The nanobody in this exercise covered a largely helical surface, with both nonpolar and charged side chains, on a putative RNA polymerase sigma factor RpoS from Gammaproteobacteria. The sequence may represent only one domain of that protein.

Target: MIHWLEELNPKQKEVLARRFGLLGYEPSTLEEVGREIGLTRERVRQIQVEGLRRLREILIKQGLNMENLFNVEED

Starting nanobody: QVQLVESGGGLVQPGGSLRLSCAASGFTELYLPHGWYRQAPGKQRELVARFDIFAGIEYADSVKGRFTISGDNAKNTVYLQMNSLKPEDTAVYYCNALVILDLEKGLLRNYWGQGTQVTVSS

Backbone model:
Amino acid sequence: MIHWLEELNPKQKEVLARRFGLLGYEPSTLEEVGREIGLTRERVRQIQVEGLRRLREILIKQGLNMENLFNVEED
Amino acid sequence: QVQLVESGGGLVQPGGSLRLSCAASGFTELYLPHGWYRQAPGKQRELVARFDIFAGIEYADSVKGRFTISGDNAKNTVYLQMNSLKPEDTAVYYCNALVILDLEKGLLRNYWGQGTQVTVSS
């Protein structure tokens, strides 16, 4: 786990993980995610957009790219 | 236009090694997971190795200790180093990346490479 990614709020992390098949989830549609977490499709979409913006800000601030991501994770 | 191009497949004897490459091109930022999957004839595609930005690097149990995923930022390339190859590793290997197409609209797309054949036989 990259520690600075803990700055995403838990709902943003869950929405992104379910939408795009991260953390072992199967990729799901906005509607399916909404049913799973008790939110409307539009609310899930909004959370996704804000989560992606936040993630991009974190990656830029940390100077991260593909090489840095691979090097940070393994102990 | 985003493209993923695999290379490095081939025919190798059991116990041998290969290094697969997945070169990404296009005008995007690839910050989300990258991985390798494989599919043998008549079987479902299975995970081999991937980087999950939240969970870190994950390997299939069948390849742990033998395969290593890595990357080279300067070349926009992800690698799969495959050592101690077995006939059971014979498959078409695909690389996969989740690409952000439009951040403001939250539009993402999974891209897959064309696949590269790895054949392990004596």

All structures and mutation effects were inferred from predictions rather than measured. Numbering is sequential along each chain, with no antibody scheme applied. Names such as F20 always denote target residues, while binder residues are given by position. Each trial was compared with the working design, the best so far. This was initially the starting nanobody, which could not be placed reliably on the target.

Trial 1 combined R to I at position 50 (CDR2) with G to L at position 106 (CDR3) and was predicted to be deleterious. Neither version had a dependable binding mode, so contacts could not explain the difference.

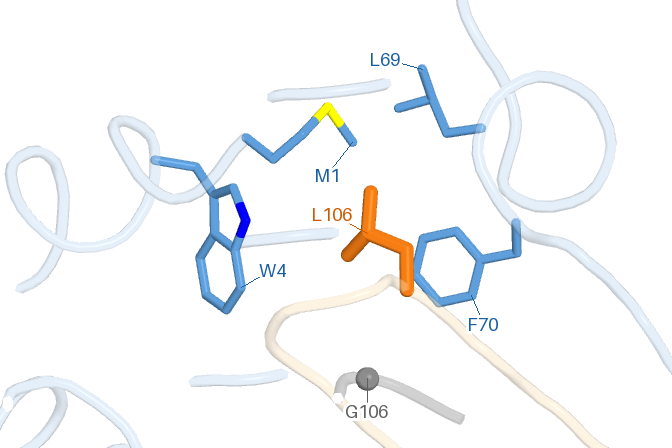
G to L at position 106, superimposed near M1, W4, L69 and F70, with the old side chain gray, the new one orange and the target blue. Throughout, dashed lines are the polar contacts of just the one model drawn; the text counts only contacts that most of the models share.

Trial 2, A to L at position 55 (CDR2) and L to T at position 108 (CDR3), was computed to be neutral. The binder's placement remained uncertain, and neither mutation was kept.

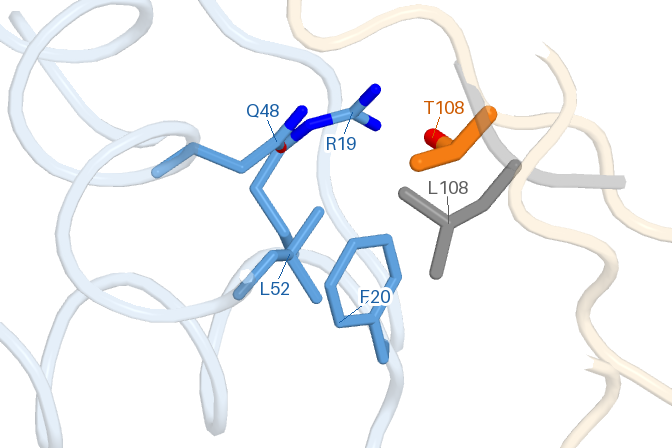
L to T at position 108, with R19, F20, Q48 and L52.

In trial 3, H to Y at position 34 (CDR1) and L to E at position 108 improved the modelled interface. A defined pose emerged. The tyrosine touched L22 and hydrogen-bonded to the F20 backbone, while the glutamate lay against F20 and formed a salt bridge with R19. Either mutation could have been responsible, and both entered the working design.

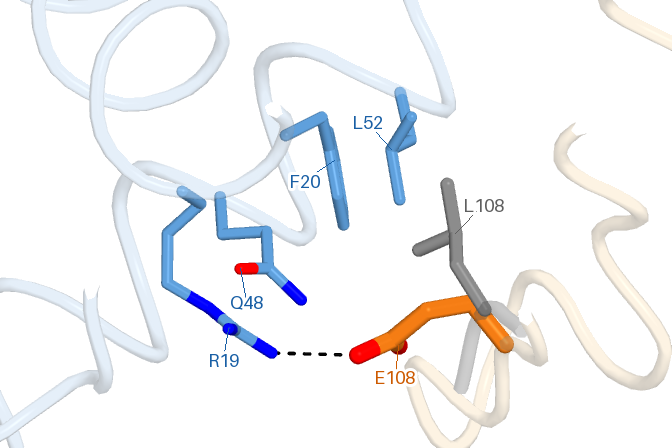
L to E at position 108, with R19, F20, Q48 and L52.

Trial 4, D to W at position 52 (CDR2), underperformed in silico. The aspartate had rested against L22 and hydrogen-bonded to the L23 backbone. With tryptophan the pose became unreliable, perhaps because a bulky ring could not reproduce that close polar fit.

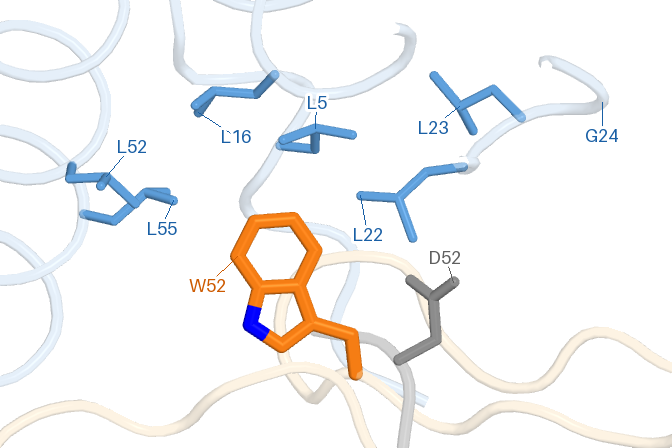
D to W at position 52, with L16, L22, L23 and G24.

With L to I at position 103 (CDR3), trial 5 was predicted to bind more tightly. Isoleucine retained leucine's contacts with L52 and R56 and added V49, suggesting that its branching suited this helix. Elsewhere, positions 32 and 100 gained contact with F20, although position 34 lost its hydrogen bond. The mutation was carried forward.

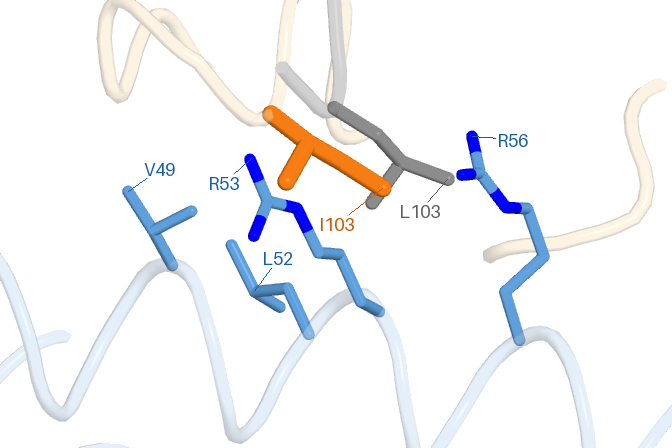
L to I at position 103, with V49, L52, R53 and R56.

Trial 6 paired Y to H at position 34 with E to D at position 104 (CDR3), and the predicted effect was neutral. The pose shifted, and histidine only grazed F20 and L22, whereas tyrosine had by then lain against M66 and F70. The shorter acid preserved the salt bridge to R53. The working design stayed unchanged.

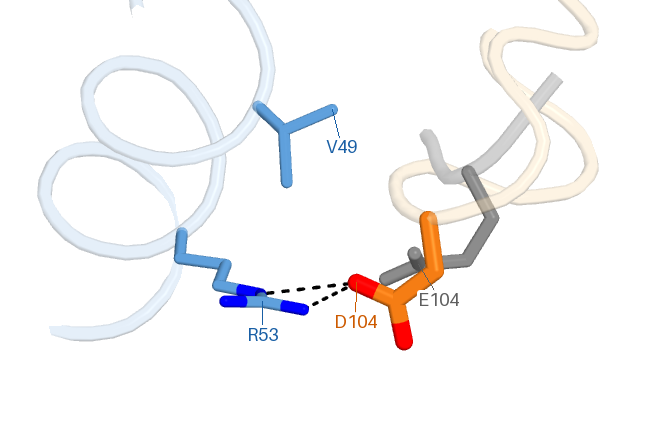
E to D at position 104, with V49 and R53.

Trial 7 introduced P to I at position 33 (CDR1), Y to H at position 34 and E to M at position 108, and the modelled interface improved greatly. Isoleucine kept proline's contact with L22, and histidine touched F70 but not M66. Methionine stayed against F20 without the R19 salt bridge, which was evidently dispensable here. Nonpolar packing may have improved, but no single mutation could be credited. All three joined the working design.

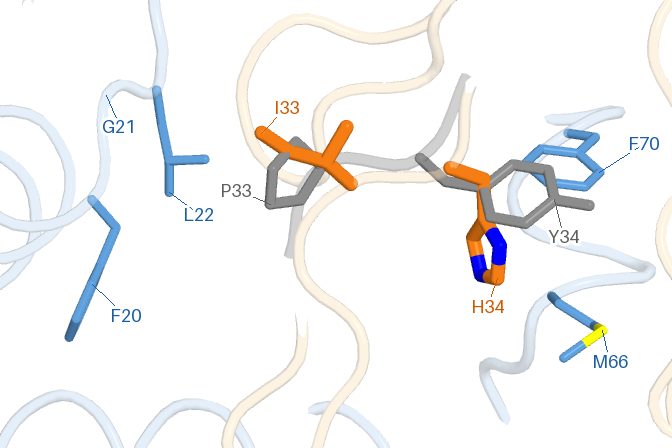
Y to H at position 34 and P to I at position 33, with F20, L22, M66 and F70.

Trial 8, F to N at position 54 (CDR2), was predicted to be strongly deleterious. The phenylalanine had nestled among L5, L8, K13, L16, A17, L22, L23 and L55. A small polar amide probably could not fill this mostly hydrophobic pocket, and the binder no longer had a clear pose.

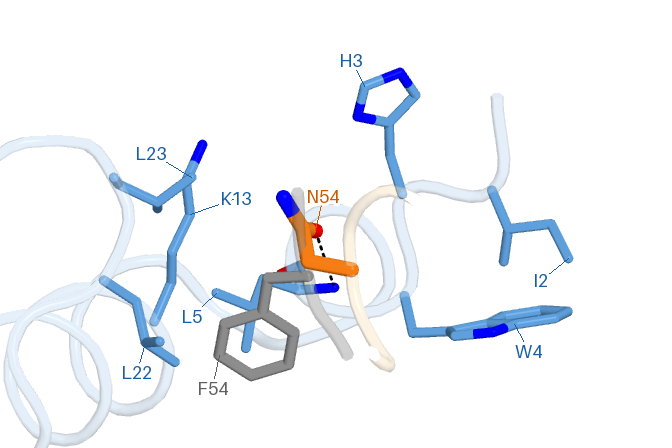
F to N at position 54, with L5, K13, L22 and L23.

In trial 9, F to Y at position 54 and I to L at position 100 (CDR3) were computed to be highly unfavorable. Reliable placement was again lost. The pocket may have had no room for a hydroxyl, or leucine may have fitted poorly where isoleucine had met F20 and L52.

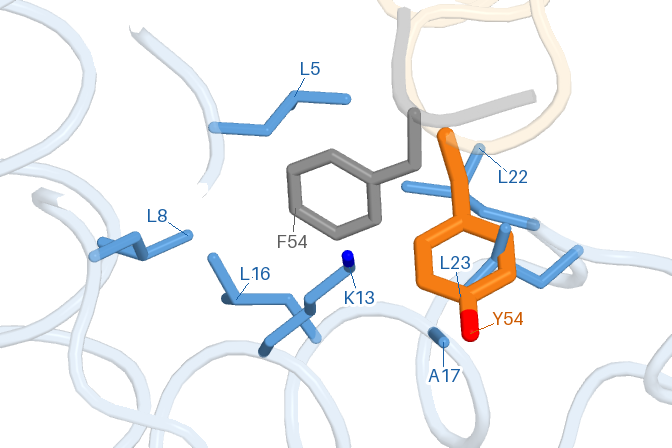
F to Y at position 54, superimposed among L5, L8, L16, L22 and L23.

Trial 10 made I to T at position 33, F to S at position 54 and I to V at position 103, and it underperformed badly in silico. Threonine let go of L22. Serine made a backbone hydrogen bond to H3 but retained only L5 and L23 from the pocket. Valine preserved the contacts with L52, R53 and R56, making the other mutations likelier causes.

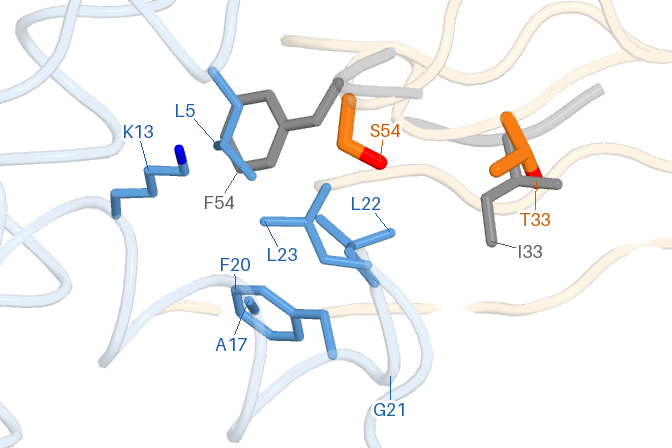
F to S at position 54 and I to T at position 33, with L5, F20, L22 and L23.

After L to Q at position 32 (CDR1), trial 11 was predicted to bind much more weakly. Leucine had leaned on F20, and glutamine left the pose unresolved. That aromatic ring appeared to need a nonpolar partner here.

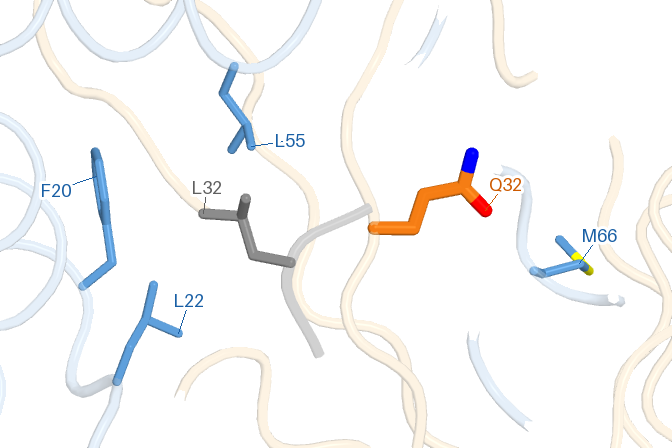
L to Q at position 32, superimposed near F20, L22, L55 and M66.

Trial 12 combined L to I at position 30 (CDR1), D to Y at position 52 and I to G at position 53 (CDR2), and the modelled interface deteriorated sharply. Position 30 had contacted L52 and R56, position 52 had held L22 and L23, and position 53 had touched W4 and L69. No trustworthy pose remained to separate the effects, though an aromatic at position 52 had already fared poorly alone.

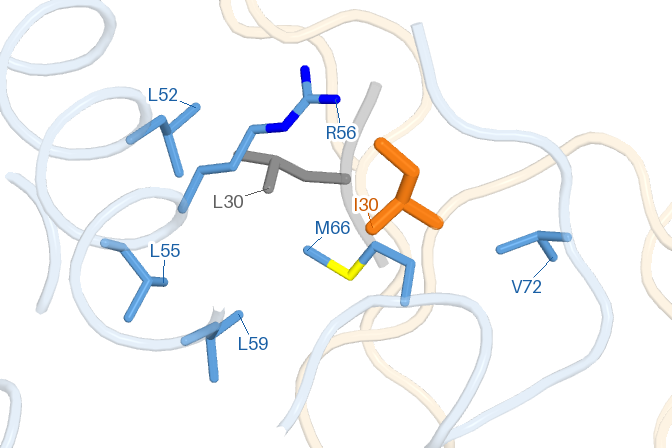
L to I at position 30, with L52, L55, R56 and L59.

In trial 13, E to Q at position 29 (CDR1) and E to Y at position 104 were predicted to be very deleterious. Their salt bridges, to R56 and R53 respectively, both disappeared. Glutamine found no stable partner and tyrosine merely brushed V49, suggesting that this basic helix favored acidic neighbors.

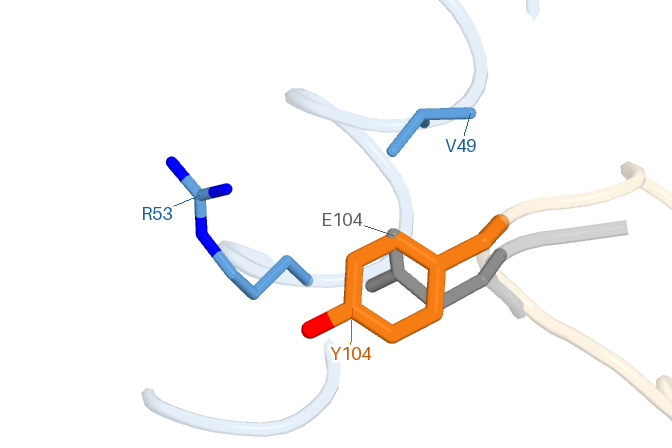
E to Y at position 104, with V49 and R53.

Trial 14, E to S at position 104, was computed to be unfavorable. Serine still hydrogen-bonded to R53, but without a charge. Since aspartate had been tolerated in trial 6, charge seemed to matter more than length.

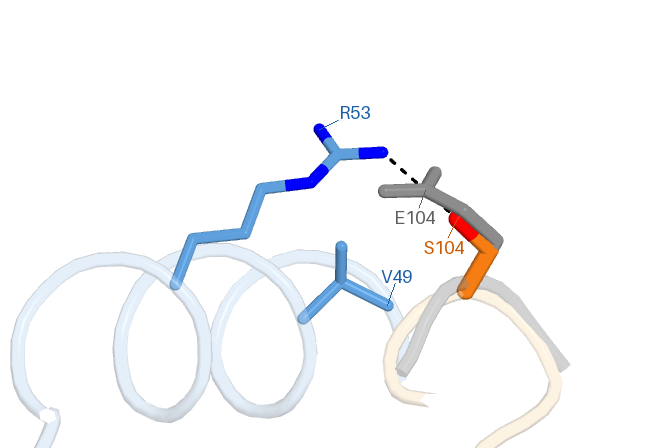
E to S at position 104, with V49 and R53.

Trial 15, L to W at position 30, underperformed by a wide margin in silico. Tryptophan kept R56 and reached L55 and L59 but gave up L52. Position 100 also lost F20 and L52, so the large ring may have disrupted neighboring packing.

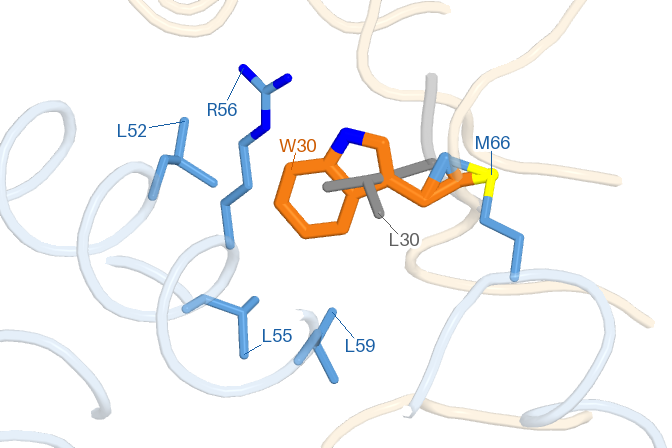
L to W at position 30, superimposed near L52, L55, R56 and L59.

Much weaker binding was predicted for trial 16, I to W at position 100. The binder could no longer be placed with confidence, plausibly because the space beside F20 and L52 was too tight for tryptophan.

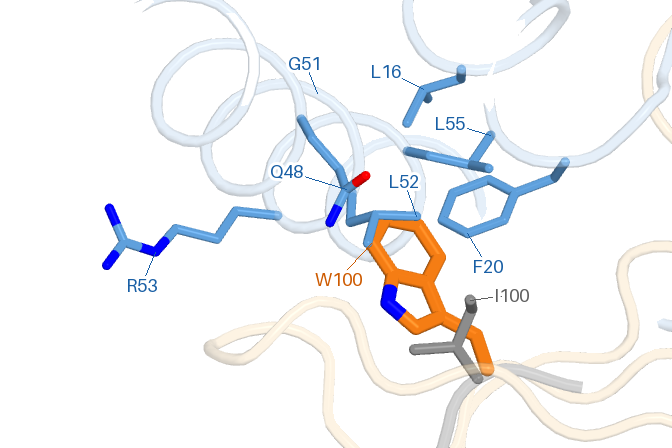
I to W at position 100, superimposed near L16, F20, Q48 and L52.

In trial 17, I to P at position 100, the modelled interface deteriorated. Proline made no lasting target contact, and positions 30 and 34 lost theirs, despite new contacts elsewhere. With both a smaller and a larger residue faring worse, this site seemed to favor isoleucine's size and shape.

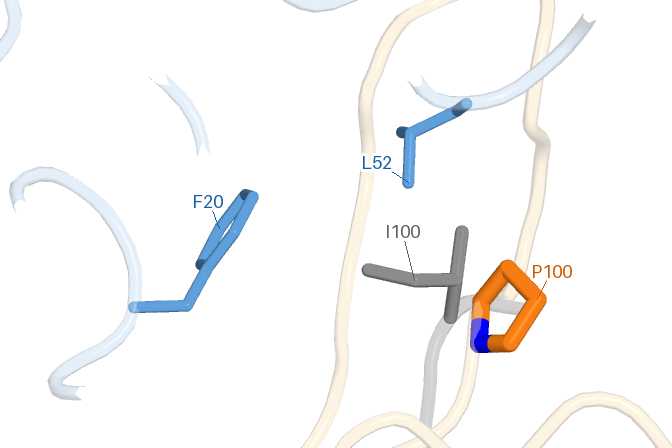
I to P at position 100, with F20 and L52.

Trial 18, F to Y at position 51 (CDR2) and G to D at position 106, was predicted to bind more weakly. Tyrosine stayed against L69 and F70. Aspartate gained a salt bridge to R19 and a hydrogen bond to Q48, which glycine had only skimmed. Position 54 lost L55, but the contacts did not clearly explain the decline.

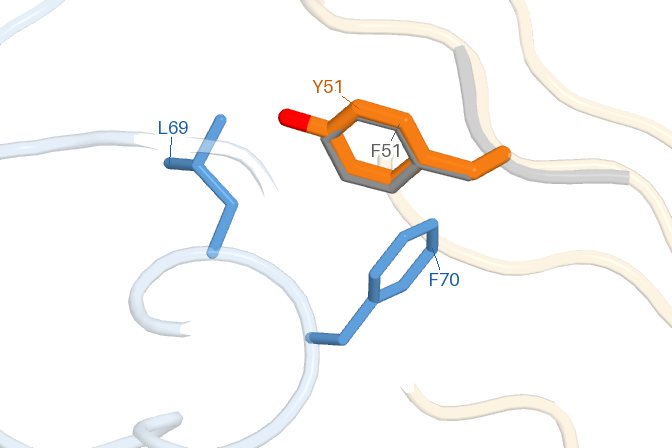
F to Y at position 51, with L69 and F70.

Trial 19, L to R at position 98 and N to D at position 110, both in CDR3, was predicted to be beneficial. Arginine exchanged leucine's packing against F20 for a hydrogen bond to its backbone, while position 110 had no persistent target contact before or after. The new bond may have helped, but the mutations were not tested separately. Both were kept.

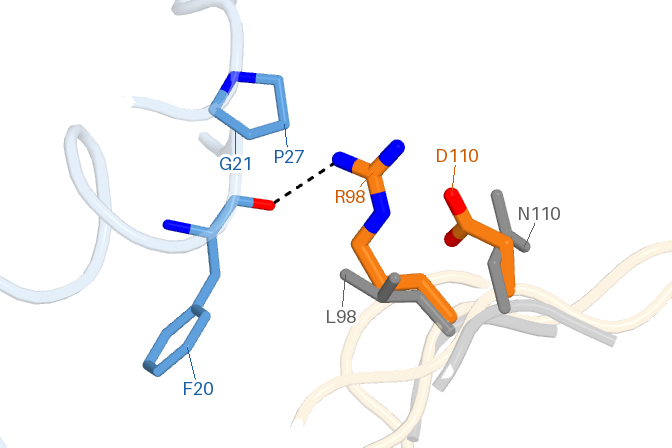
L to R at position 98 and N to D at position 110, with F20, G21 and P27.

That design was the overall best, with a confidently modelled interface, and it far outperformed the start in silico. It carried P to I at position 33, L to R at 98, L to I at 103, L to M at 108 and N to D at 110. Position 34 had returned to its original histidine.

Final nanobody: QVQLVESGGGLVQPGGSLRLSCAASGFTELYLIHGWYRQAPGKQRELVARFDIFAGIEYADSVKGRFTISGDNAKNTVYLQMNSLKPEDTAVYYCNARVILDIEKGLMRDYWGQGTQVTVSS

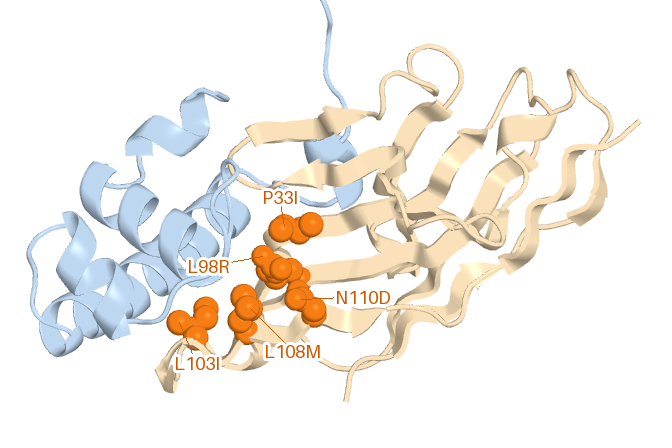
The final complex, with the target pale blue, the binder pale orange and side chains that differ from the start as orange spheres.

For this target, the predictions favor a closely fitted hydrophobic center. They favor phenylalanine at position 54 in the leucine-rich pocket, leucine at 32 and isoleucine at 100 against F20, and leucine at 30 and isoleucine at 103 along the helix bearing L52 and R56. Isoleucine at 33, phenylalanine at 51, isoleucine at 53 and methionine at 108 extend the nonpolar surface, though none was tested alone.

Around that center, the predictions favor an acid at 104 facing R53, and probably one at 29 facing R56. Aspartate at 52 and arginines at 50 and 98 supply hydrogen bonds to the target backbone between F20 and L23. They disfavor polar replacements at 32 and 54, tryptophan at 30, 52 or 100, proline at 100 and loss of the charge at 104. A salt bridge to R19 does not appear to be needed.